# Substitutions in a minibinder against an Icerudivirus SCP2 domain-containing protein

The target is the SCP2 domain-containing protein from Icerudivirus.

Target sequence: MSQKVEFPLNVELESQEEKVEFQVKKLYKFFNYVENYHNSKISSEASGNHLYLFIKDGELNVDYDGDFVIKAPSLHVSISIDRNENQVEINGNANGYEFKIKFVGKISVLARQNRVMLIFKVESLPEISRY

Starting binder sequence: MKEDFLENVKKKVKSPEEFVGFLFYFLSKSEDGDEEAYYFFDFSFDFLKEIDVDELFMILRFFAEDEPEEFLKEVLEDYLENEGEIIEYLKELQ

Predicted structure:
């Protein structure tokens, strides 16, 4: 009588650091794509568990709904924060390229003069939709 | 008064981006003669000791066009008698 031995083929991430690395990397790849193909006035950098998005020639405002709105040449970004669900939704248009990003986590916005920085602190795999 | 203000700021400033946010806020307030801005600048050195200096300089390079020590010197020079001490400390950490 012979038995067939089955091996588990699933590989799971073993640590929170590995999960954070994949989450940040997804955003980094997306913003590199936007920079390369749609609007070179943005750039991004991944450092630790944060993704930094740099927007040159940008102006930060808050709309009537309390959303953050960033405008730059050929770029429009709005940021909605649901603090009860700890969720962030970003709607963007880069030179006609429309996109939406949703994630669980936090976002920090810094602005001085004509420079805006977004700092993404993700706690879930970001959902990225393109239109 | 002063100590109550500083205690509240210390609860909120725990990262480089929070420090830069308060820095930019109090820069604008100091032009109006707000005494709380001067309290913040007096104690900025204590905040700098507790935060990640590499991340701080990355943020400042974006806003200060690659000269974070000179930016900090220009910003702090009018408000602190010990700005040279702060700049020297930051140079030692790079």
């Amino acid at each position: 009588m012979s038995q067939k031995v089955e091996f588990p083929l699933n590989v799971e991430l073993e640590s929170q650091e590995e999960k954070v690395e994949f989450q940040v990397k997804k955003l980094y790849k997306f913003f590199n794509y936007v920079e390369n193909y749609h609007n070179s006035k943005i750039s991004s950098e991944a450092s630790g568990n944060h993704l930094y998005l740099f927007i040159k020639d940008g102006e930060l405002n808050v709309d009537y709904d309390g959303d953050f709105v960033i405008k730059a040449p050929s770029l429009h970004v709005s940021i909605s924060i649901d603090r009860n669900e700890n969720q962030v939704e970003i709607n963007g248009n880069a030179n006609g390229y429309e996109f939406k990003i949703k994630f669980v986590g936090k976002i920090s916005v810094l602005a001085r003069q004509n420079r805006v920085m977004l700092i993404f602190k993700v706690e879930s795999l970001p959902e990225i939709s393109r239109y | 008064m002063k100590e109550d203000f500083l205690e509240n700021v210390k609860k909120k400033v725990k990262s480089p981006e929070e420090f830069v946010g308060f820095l930019f806020y109090f820069l604008s307030k100091s032009e109006d003669g707000d005494e709380e801005a001067y309290y913040f600048f007096d104690f900025s050195f204590d905040f700098l000791k507790e935060i990640d200096v590499d991340e701080l300089f990355m943020i400042l390079r974006f806003f200060a066009e690659d000269e974070p020590e000179e930016f900090l010197k220009e910003v702090l020079e009018d408000y602190l008698e010990n700005e040279g001490e702060i700049i020297e400390y930051l140079k030692e950490l790079q």

All structures and binding changes described here are computational predictions, not experimental observations.

## D54L

Predicted affinity decreases with D54L, in the binder's helix 4. The aspartate has no stable contact with the target, yet the leucine mutant cannot be placed on it reliably. The contacts do not explain the loss, and the starting design remains the parent.

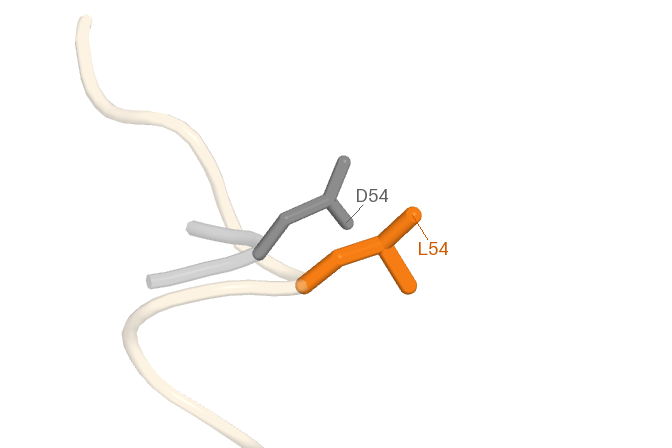
D54L, with the old side chain in gray and the new one in orange; target residues, blue in close-ups, are too distant to appear here. Dashes in these pictures mark polar contacts in a single prediction; only those that persist from model to model count as bonds in the text.

## E17Q, L27Q and F62E

Together, E17Q, L27Q and F62E lower predicted affinity, leaving no well-defined binding mode. In the parent's helix 2, E17 forms a salt bridge with target K121, while L27 has no regular partner. F62, in helix 4, lies against target F54, R115, V116 and M117. A carboxylate probably suits that largely nonpolar patch poorly, though its effect is not isolated.

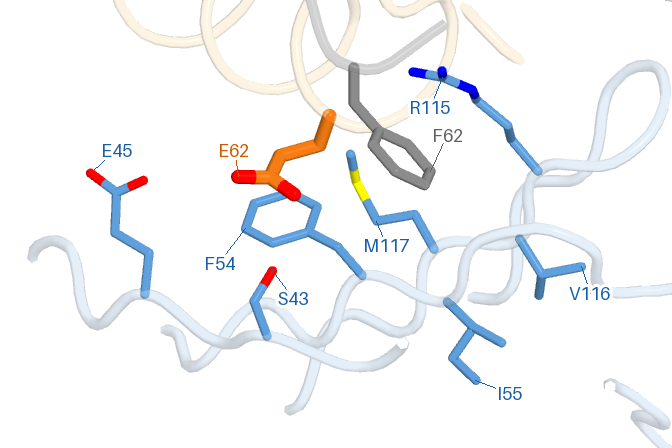
F62E, overlaid on the parent's pose, with target residues including F54, R115, V116 and M117.

## F62W

F62W leaves predicted affinity essentially unchanged. Tryptophan keeps the contacts with target F54, R115 and M117, reaches I55 and K56, and hydrogen-bonds to the V116 backbone. The site appears to accept a larger aromatic ring without rewarding it, and the parent keeps phenylalanine.

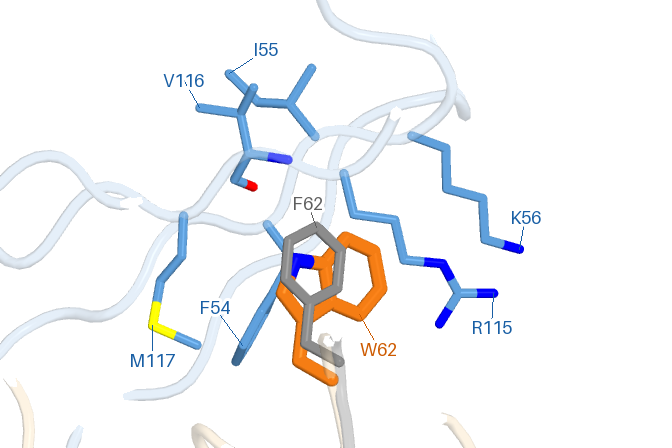
F62W, with the parent overlaid on the new pose, beside target F54, I55, K56, R115, V116 and M117.

## F24N, S44G and M58F

The mutant carrying F24N, S44G and M58F has lower predicted affinity, and its placement is uncertain. In the parent, F24 touches target R112 and M58 touches target Y52, while the loop residue S44 makes no lasting contact. Altered packing or a floppier loop could each contribute.

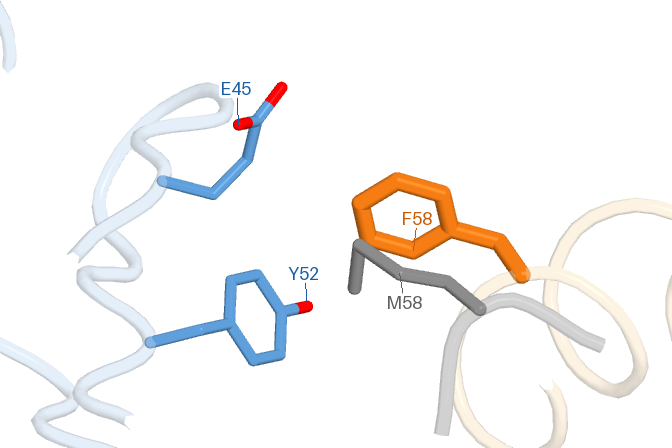
M58F beside target E45 and Y52.

## F62I

With F62I alone, predicted affinity decreases. No dependable complex emerges once the ring lying against target F54 and M117 is gone. Hydrophobicity alone seems insufficient here: a short, branched side chain probably cannot cover the surface that phenylalanine or tryptophan does.

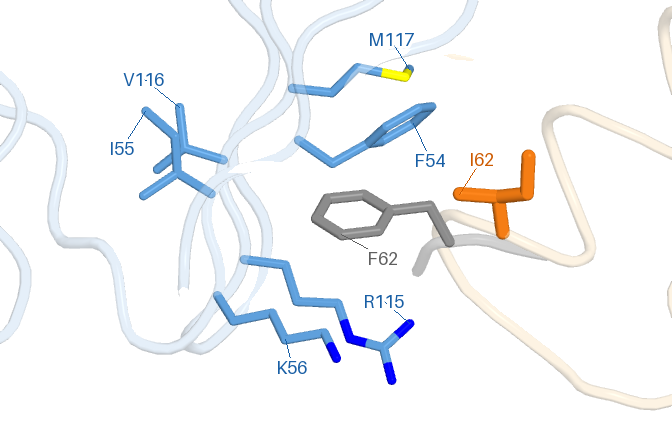
F62I among target F54, I55, K56, R115, V116 and M117.

## V20A, L27F and E55D

Predicted affinity increases sharply with V20A, L27F and E55D. The binder shifts, and in helix 2, A20 gives up valine's contact with target L110 while F27 settles against L110, A111 and R112. In helix 4, the shorter D55 still touches target Y52 but hydrogen-bonds to S47 instead.

Binder F26 and K29 gain backbone hydrogen bonds with target R112, while binder F24 leaves that arginine and E17 loses its salt bridge. The new ring plausibly anchors this arrangement, but no substitution is tested alone. All three are carried forward in the new parent.

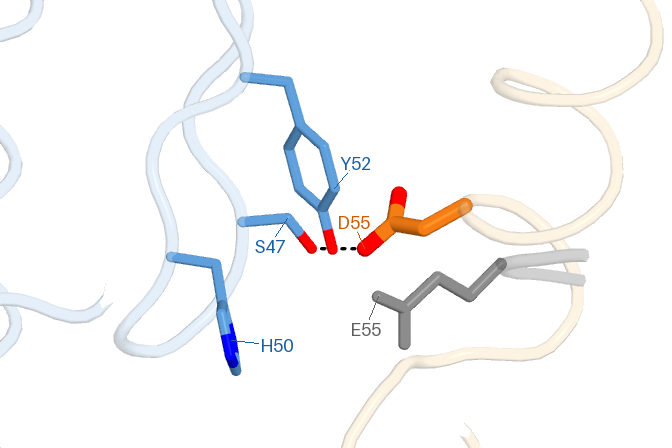
E55D with target S47, H50 and Y52.

## I59M, F63Y and E67D

Combining I59M, F63Y and E67D causes a large decrease in predicted affinity, with no reliable docking. The parent's I59 touches target M117, its F63 nestles among target L110, A111, R112, R115 and M117, and its E67 pairs with R112. Tyrosine may bury a hydroxyl unfavorably, and aspartate may be too short for the salt bridge.

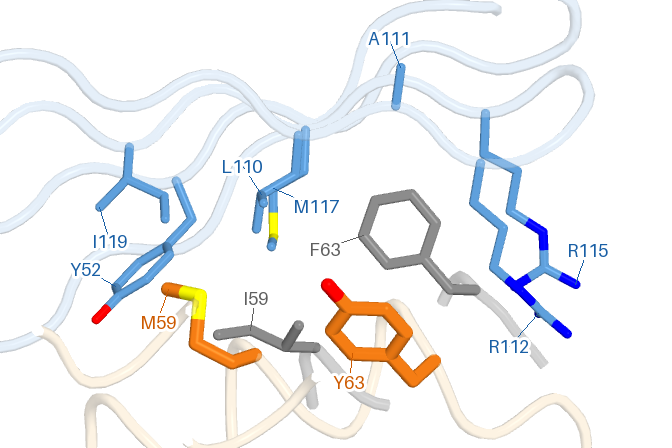
F63Y and I59M with target residues including L110, R112, M117 and I119.

## F24N

On its own, F24N greatly reduces predicted affinity. Neither residue at this helix 2 position consistently touches the target, but the binder moves: its F26 loses target R112, and its F27 loses target L110. F24 may support the helix that presents those rings, a job for which small, polar asparagine is poorly suited.

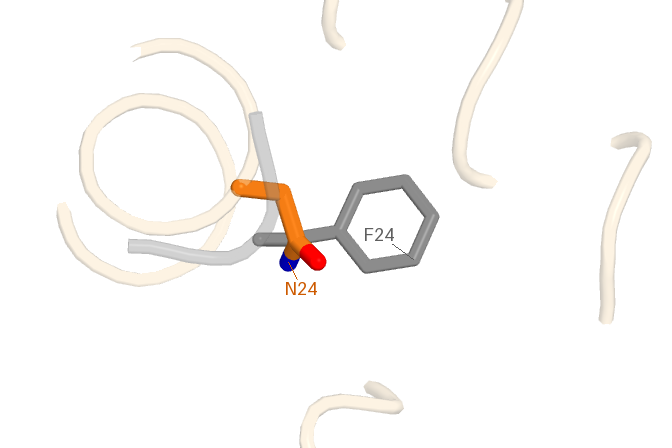
F24N, with no target residue near enough to show.

## K29D, M58F and E67K

Predicted affinity falls steeply with K29D, M58F and E67K. Binder position 29 loses its backbone hydrogen bond with target R112, and K67 puts a positive charge beside that arginine where there was a salt bridge. F58 retains methionine's contacts with target E45, Y52 and F54, so the two loop substitutions are the likelier cause.

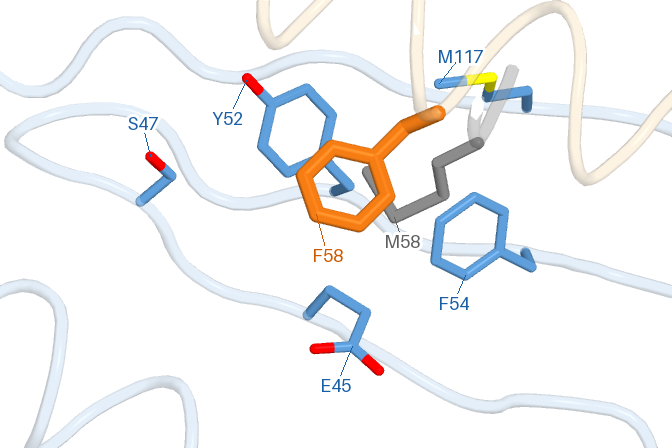
M58F with target E45, S47, Y52, F54 and M117.

## F40I, F63Q and E65K

F40I, F63Q and E65K give a mutant with much lower predicted affinity and no settled position. The parent's F40, in strand 1, and F63 both contact target L110, while its E65 forms salt bridges with target K56 and R115. The substitutions probably thin the hydrophobic packing and turn attraction into repulsion.

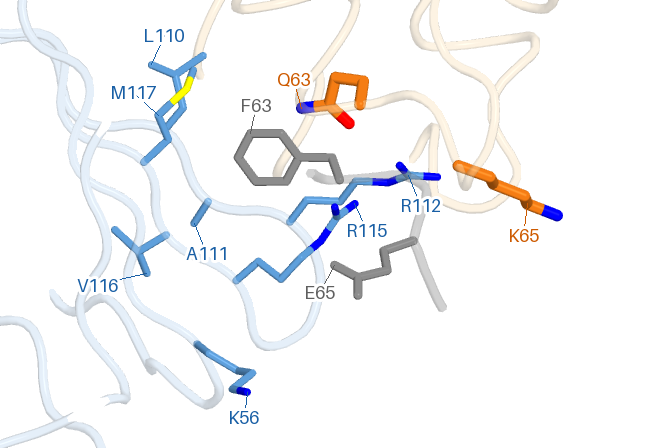
F63Q and E65K with target residues including K56, L110, R112 and R115.

## F63V

The single substitution F63V decreases predicted affinity substantially. Valine still reaches target R112 but loses L110, A111, R115 and M117. The binder shifts, and its F26 and F27 lose contacts too. A new salt bridge from binder E50 to target K106 does not compensate, suggesting that filling this site matters more.

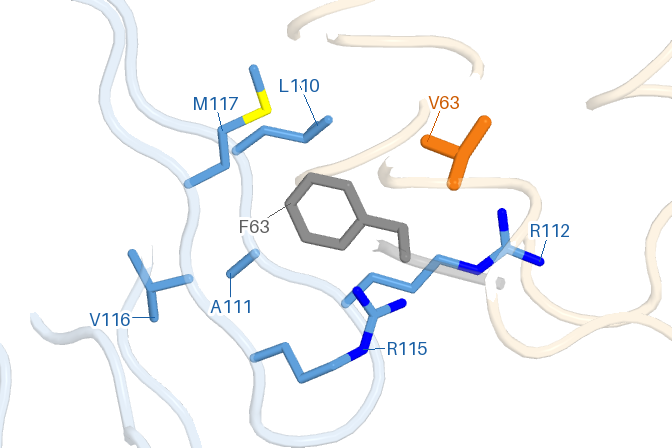
F63V beside target L110, A111, R112, R115, V116 and M117.

## F27L, F47L and F63L

A large drop in predicted affinity follows F27L, F47L and F63L, and the binding mode becomes unclear. The parent's F27 and F63 share target L110, A111 and R112, while F47, in helix 3, meets target I119. Leucine is still hydrophobic, so ring size or flatness probably matters at one or more of these positions.

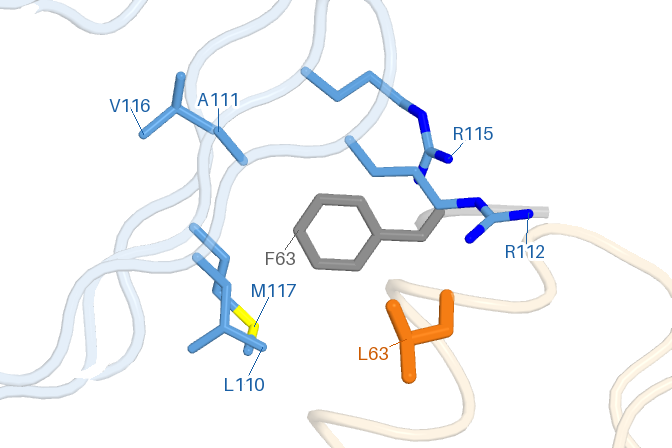
F63L beside target L110, A111, R112, R115, V116 and M117.

## F62M

Predicted affinity decreases markedly with F62M. Methionine keeps target F54 and M117 and the backbone hydrogen bond to R115, but no longer lies against K56 or R115. Nearby, binder E65 loses its salt bridge to target K56. A rigid ring may organize these long, charged side chains better than a flexible chain can.

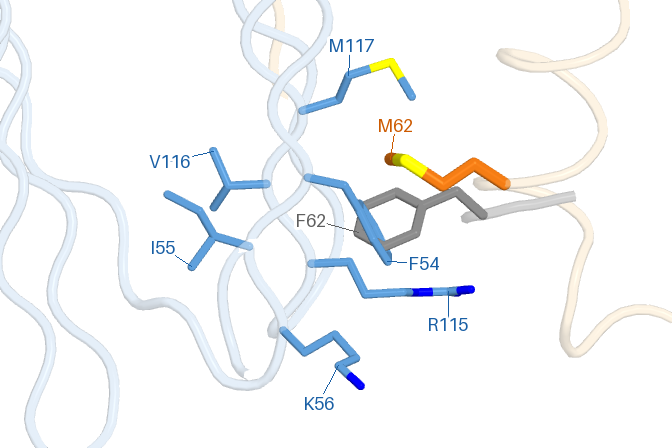
F62M among target F54, I55, K56, R115, V116 and M117.

## F47Q

F47Q brings a steep decrease in predicted affinity. Polar glutamine loses the ring's contact with target I119, and binder F27 comes away from target L110 and A111. Despite gains elsewhere, including a salt bridge from binder R61 to target E45, the interface seems to need this nonpolar support from helix 3.

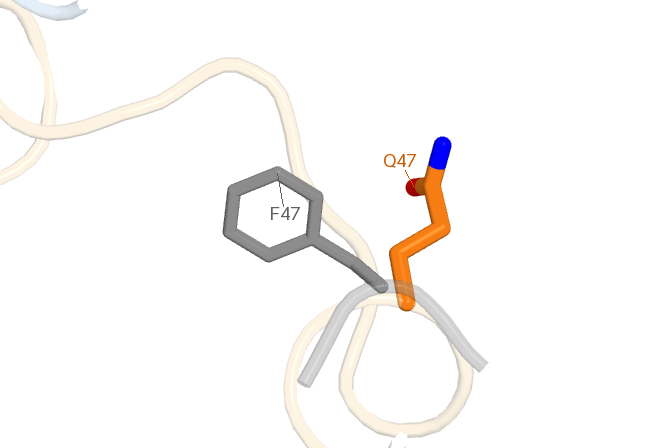
F47Q, with the parent overlaid on the new pose and no target residue close enough to draw.

## F26V, F40Y and D55S

With F26V, F40Y and D55S, predicted affinity is far below the parent's. V26 loses target R112, Y40 trades target L110 for V62 and F68, and S55 hydrogen-bonds to target Y52 instead of S47. The binder shifts and its F27 loses its packing, which probably outweighs the new contacts.

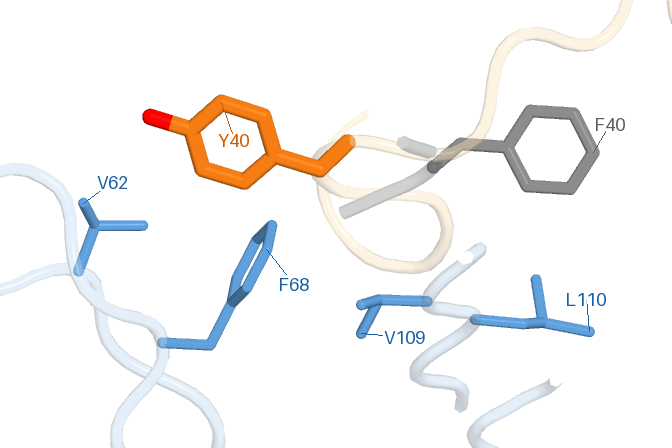
F40Y with target V62, F68, V109 and L110.

## M58L

M58L increases predicted affinity. Leucine keeps target E45 and Y52 but gives up F54, while binder I59 gains target I119 and binder F62 gains target I55. The compact, helix-friendly side chain may let helix 4 sit more snugly on the target's strands. This mutant becomes the parent.

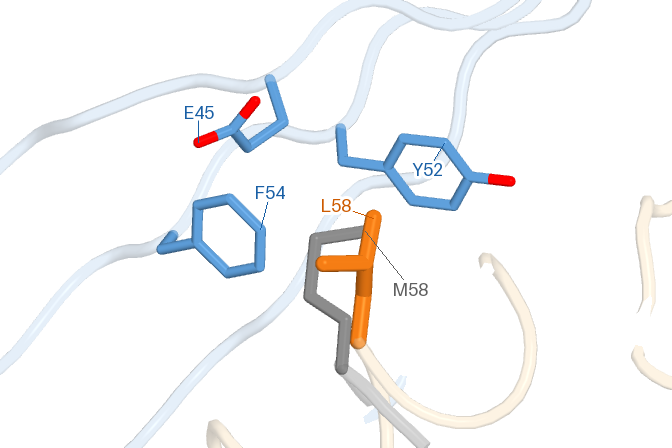
M58L with target E45, Y52 and F54.

## G21I, F24N and S28E

Predicted affinity goes down with G21I, F24N and S28E. None of these helix 2 positions holds a target contact before or after, but binder F27 loses target A111. As with F24N alone, the effect appears to be indirect.

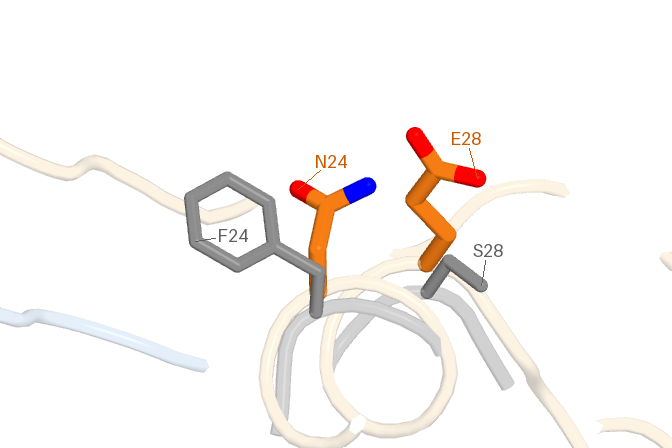
S28E and F24N, with no target residue near enough to show.

## L23Q, F62L and E65F

L23Q, F62L and E65F together cut predicted affinity heavily, and no convincing complex results. The parent's L23 only grazes target L110, but its F62 and E65 both engage target K56 and R115. Removing the ring at 62 and the negative charge at 65 probably undermines that patch.

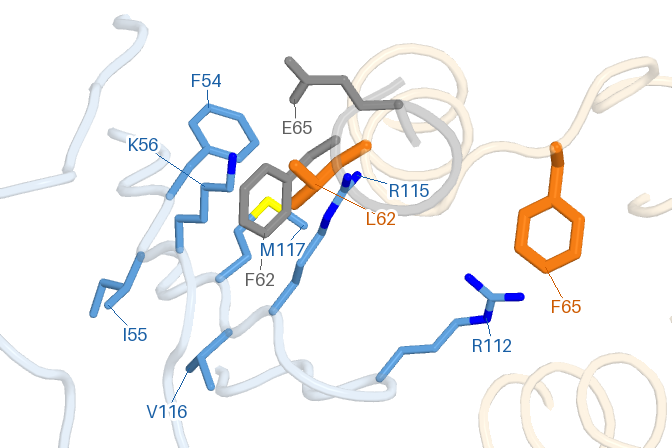
F62L and E65F with target residues including F54, K56, R115 and M117.

## D54L in the current parent

In this background, D54L decreases predicted affinity sharply. Neither side chain has a lasting target contact, yet binder F26 and F27 lose backbone hydrogen bonds with target R112, and F27 slips off A111. Aspartate may help stabilize helix 4, but the contacts do not reveal why helix 2 is affected.

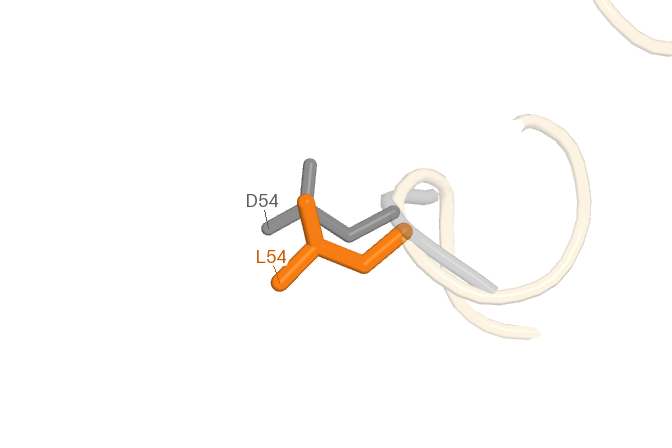
D54L, with no target residue close enough to draw.

## What this target wants from a binder

The best design carries V20A, L27F, E55D and M58L. Its interface is confidently modelled, and its predicted affinity is far above that of the starting design.

Final binder sequence: MKEDFLENVKKKVKSPEEFAGFLFYFFSKSEDGDEEAYYFFDFSFDFLKEIDVDDLFLILRFFAEDEPEEFLKEVLEDYLENEGEIIEYLKELQ

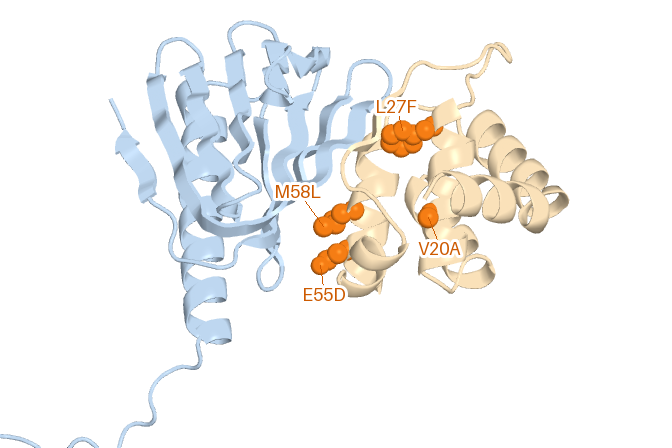
The final complex, with the target in pale blue, the binder in pale orange and side chains that differ from the start as orange spheres.

The predictions favor aromatic side chains spread across the target's strands. Binder F27 and F63 cover target L110 through R112, F47 meets target I119, and F62 spans target F54, R115 and M117. Tryptophan is tolerated at 62, whereas isoleucine and methionine are disfavored. Leucine is preferred to methionine at 58, near D55 and its hydrogen bond to target S47. Binder Y39 and F41, never substituted here, pair their backbones with target A111 and V109.

Around this core, the models favor acidic partners for the target's basic residues: binder E65 for K56 and R115, and binder E67 for R112. That arginine also hydrogen-bonds with binder F26, F27 and K29, and several mutants with lower predicted affinity disturb this network.

The predictions argue against shrinking the central rings or making them polar and, with evidence only from combined substitutions, against reversing the charges at 65 and 67. They also favor keeping binder F24 and D54, which appear to matter even without a stable target contact.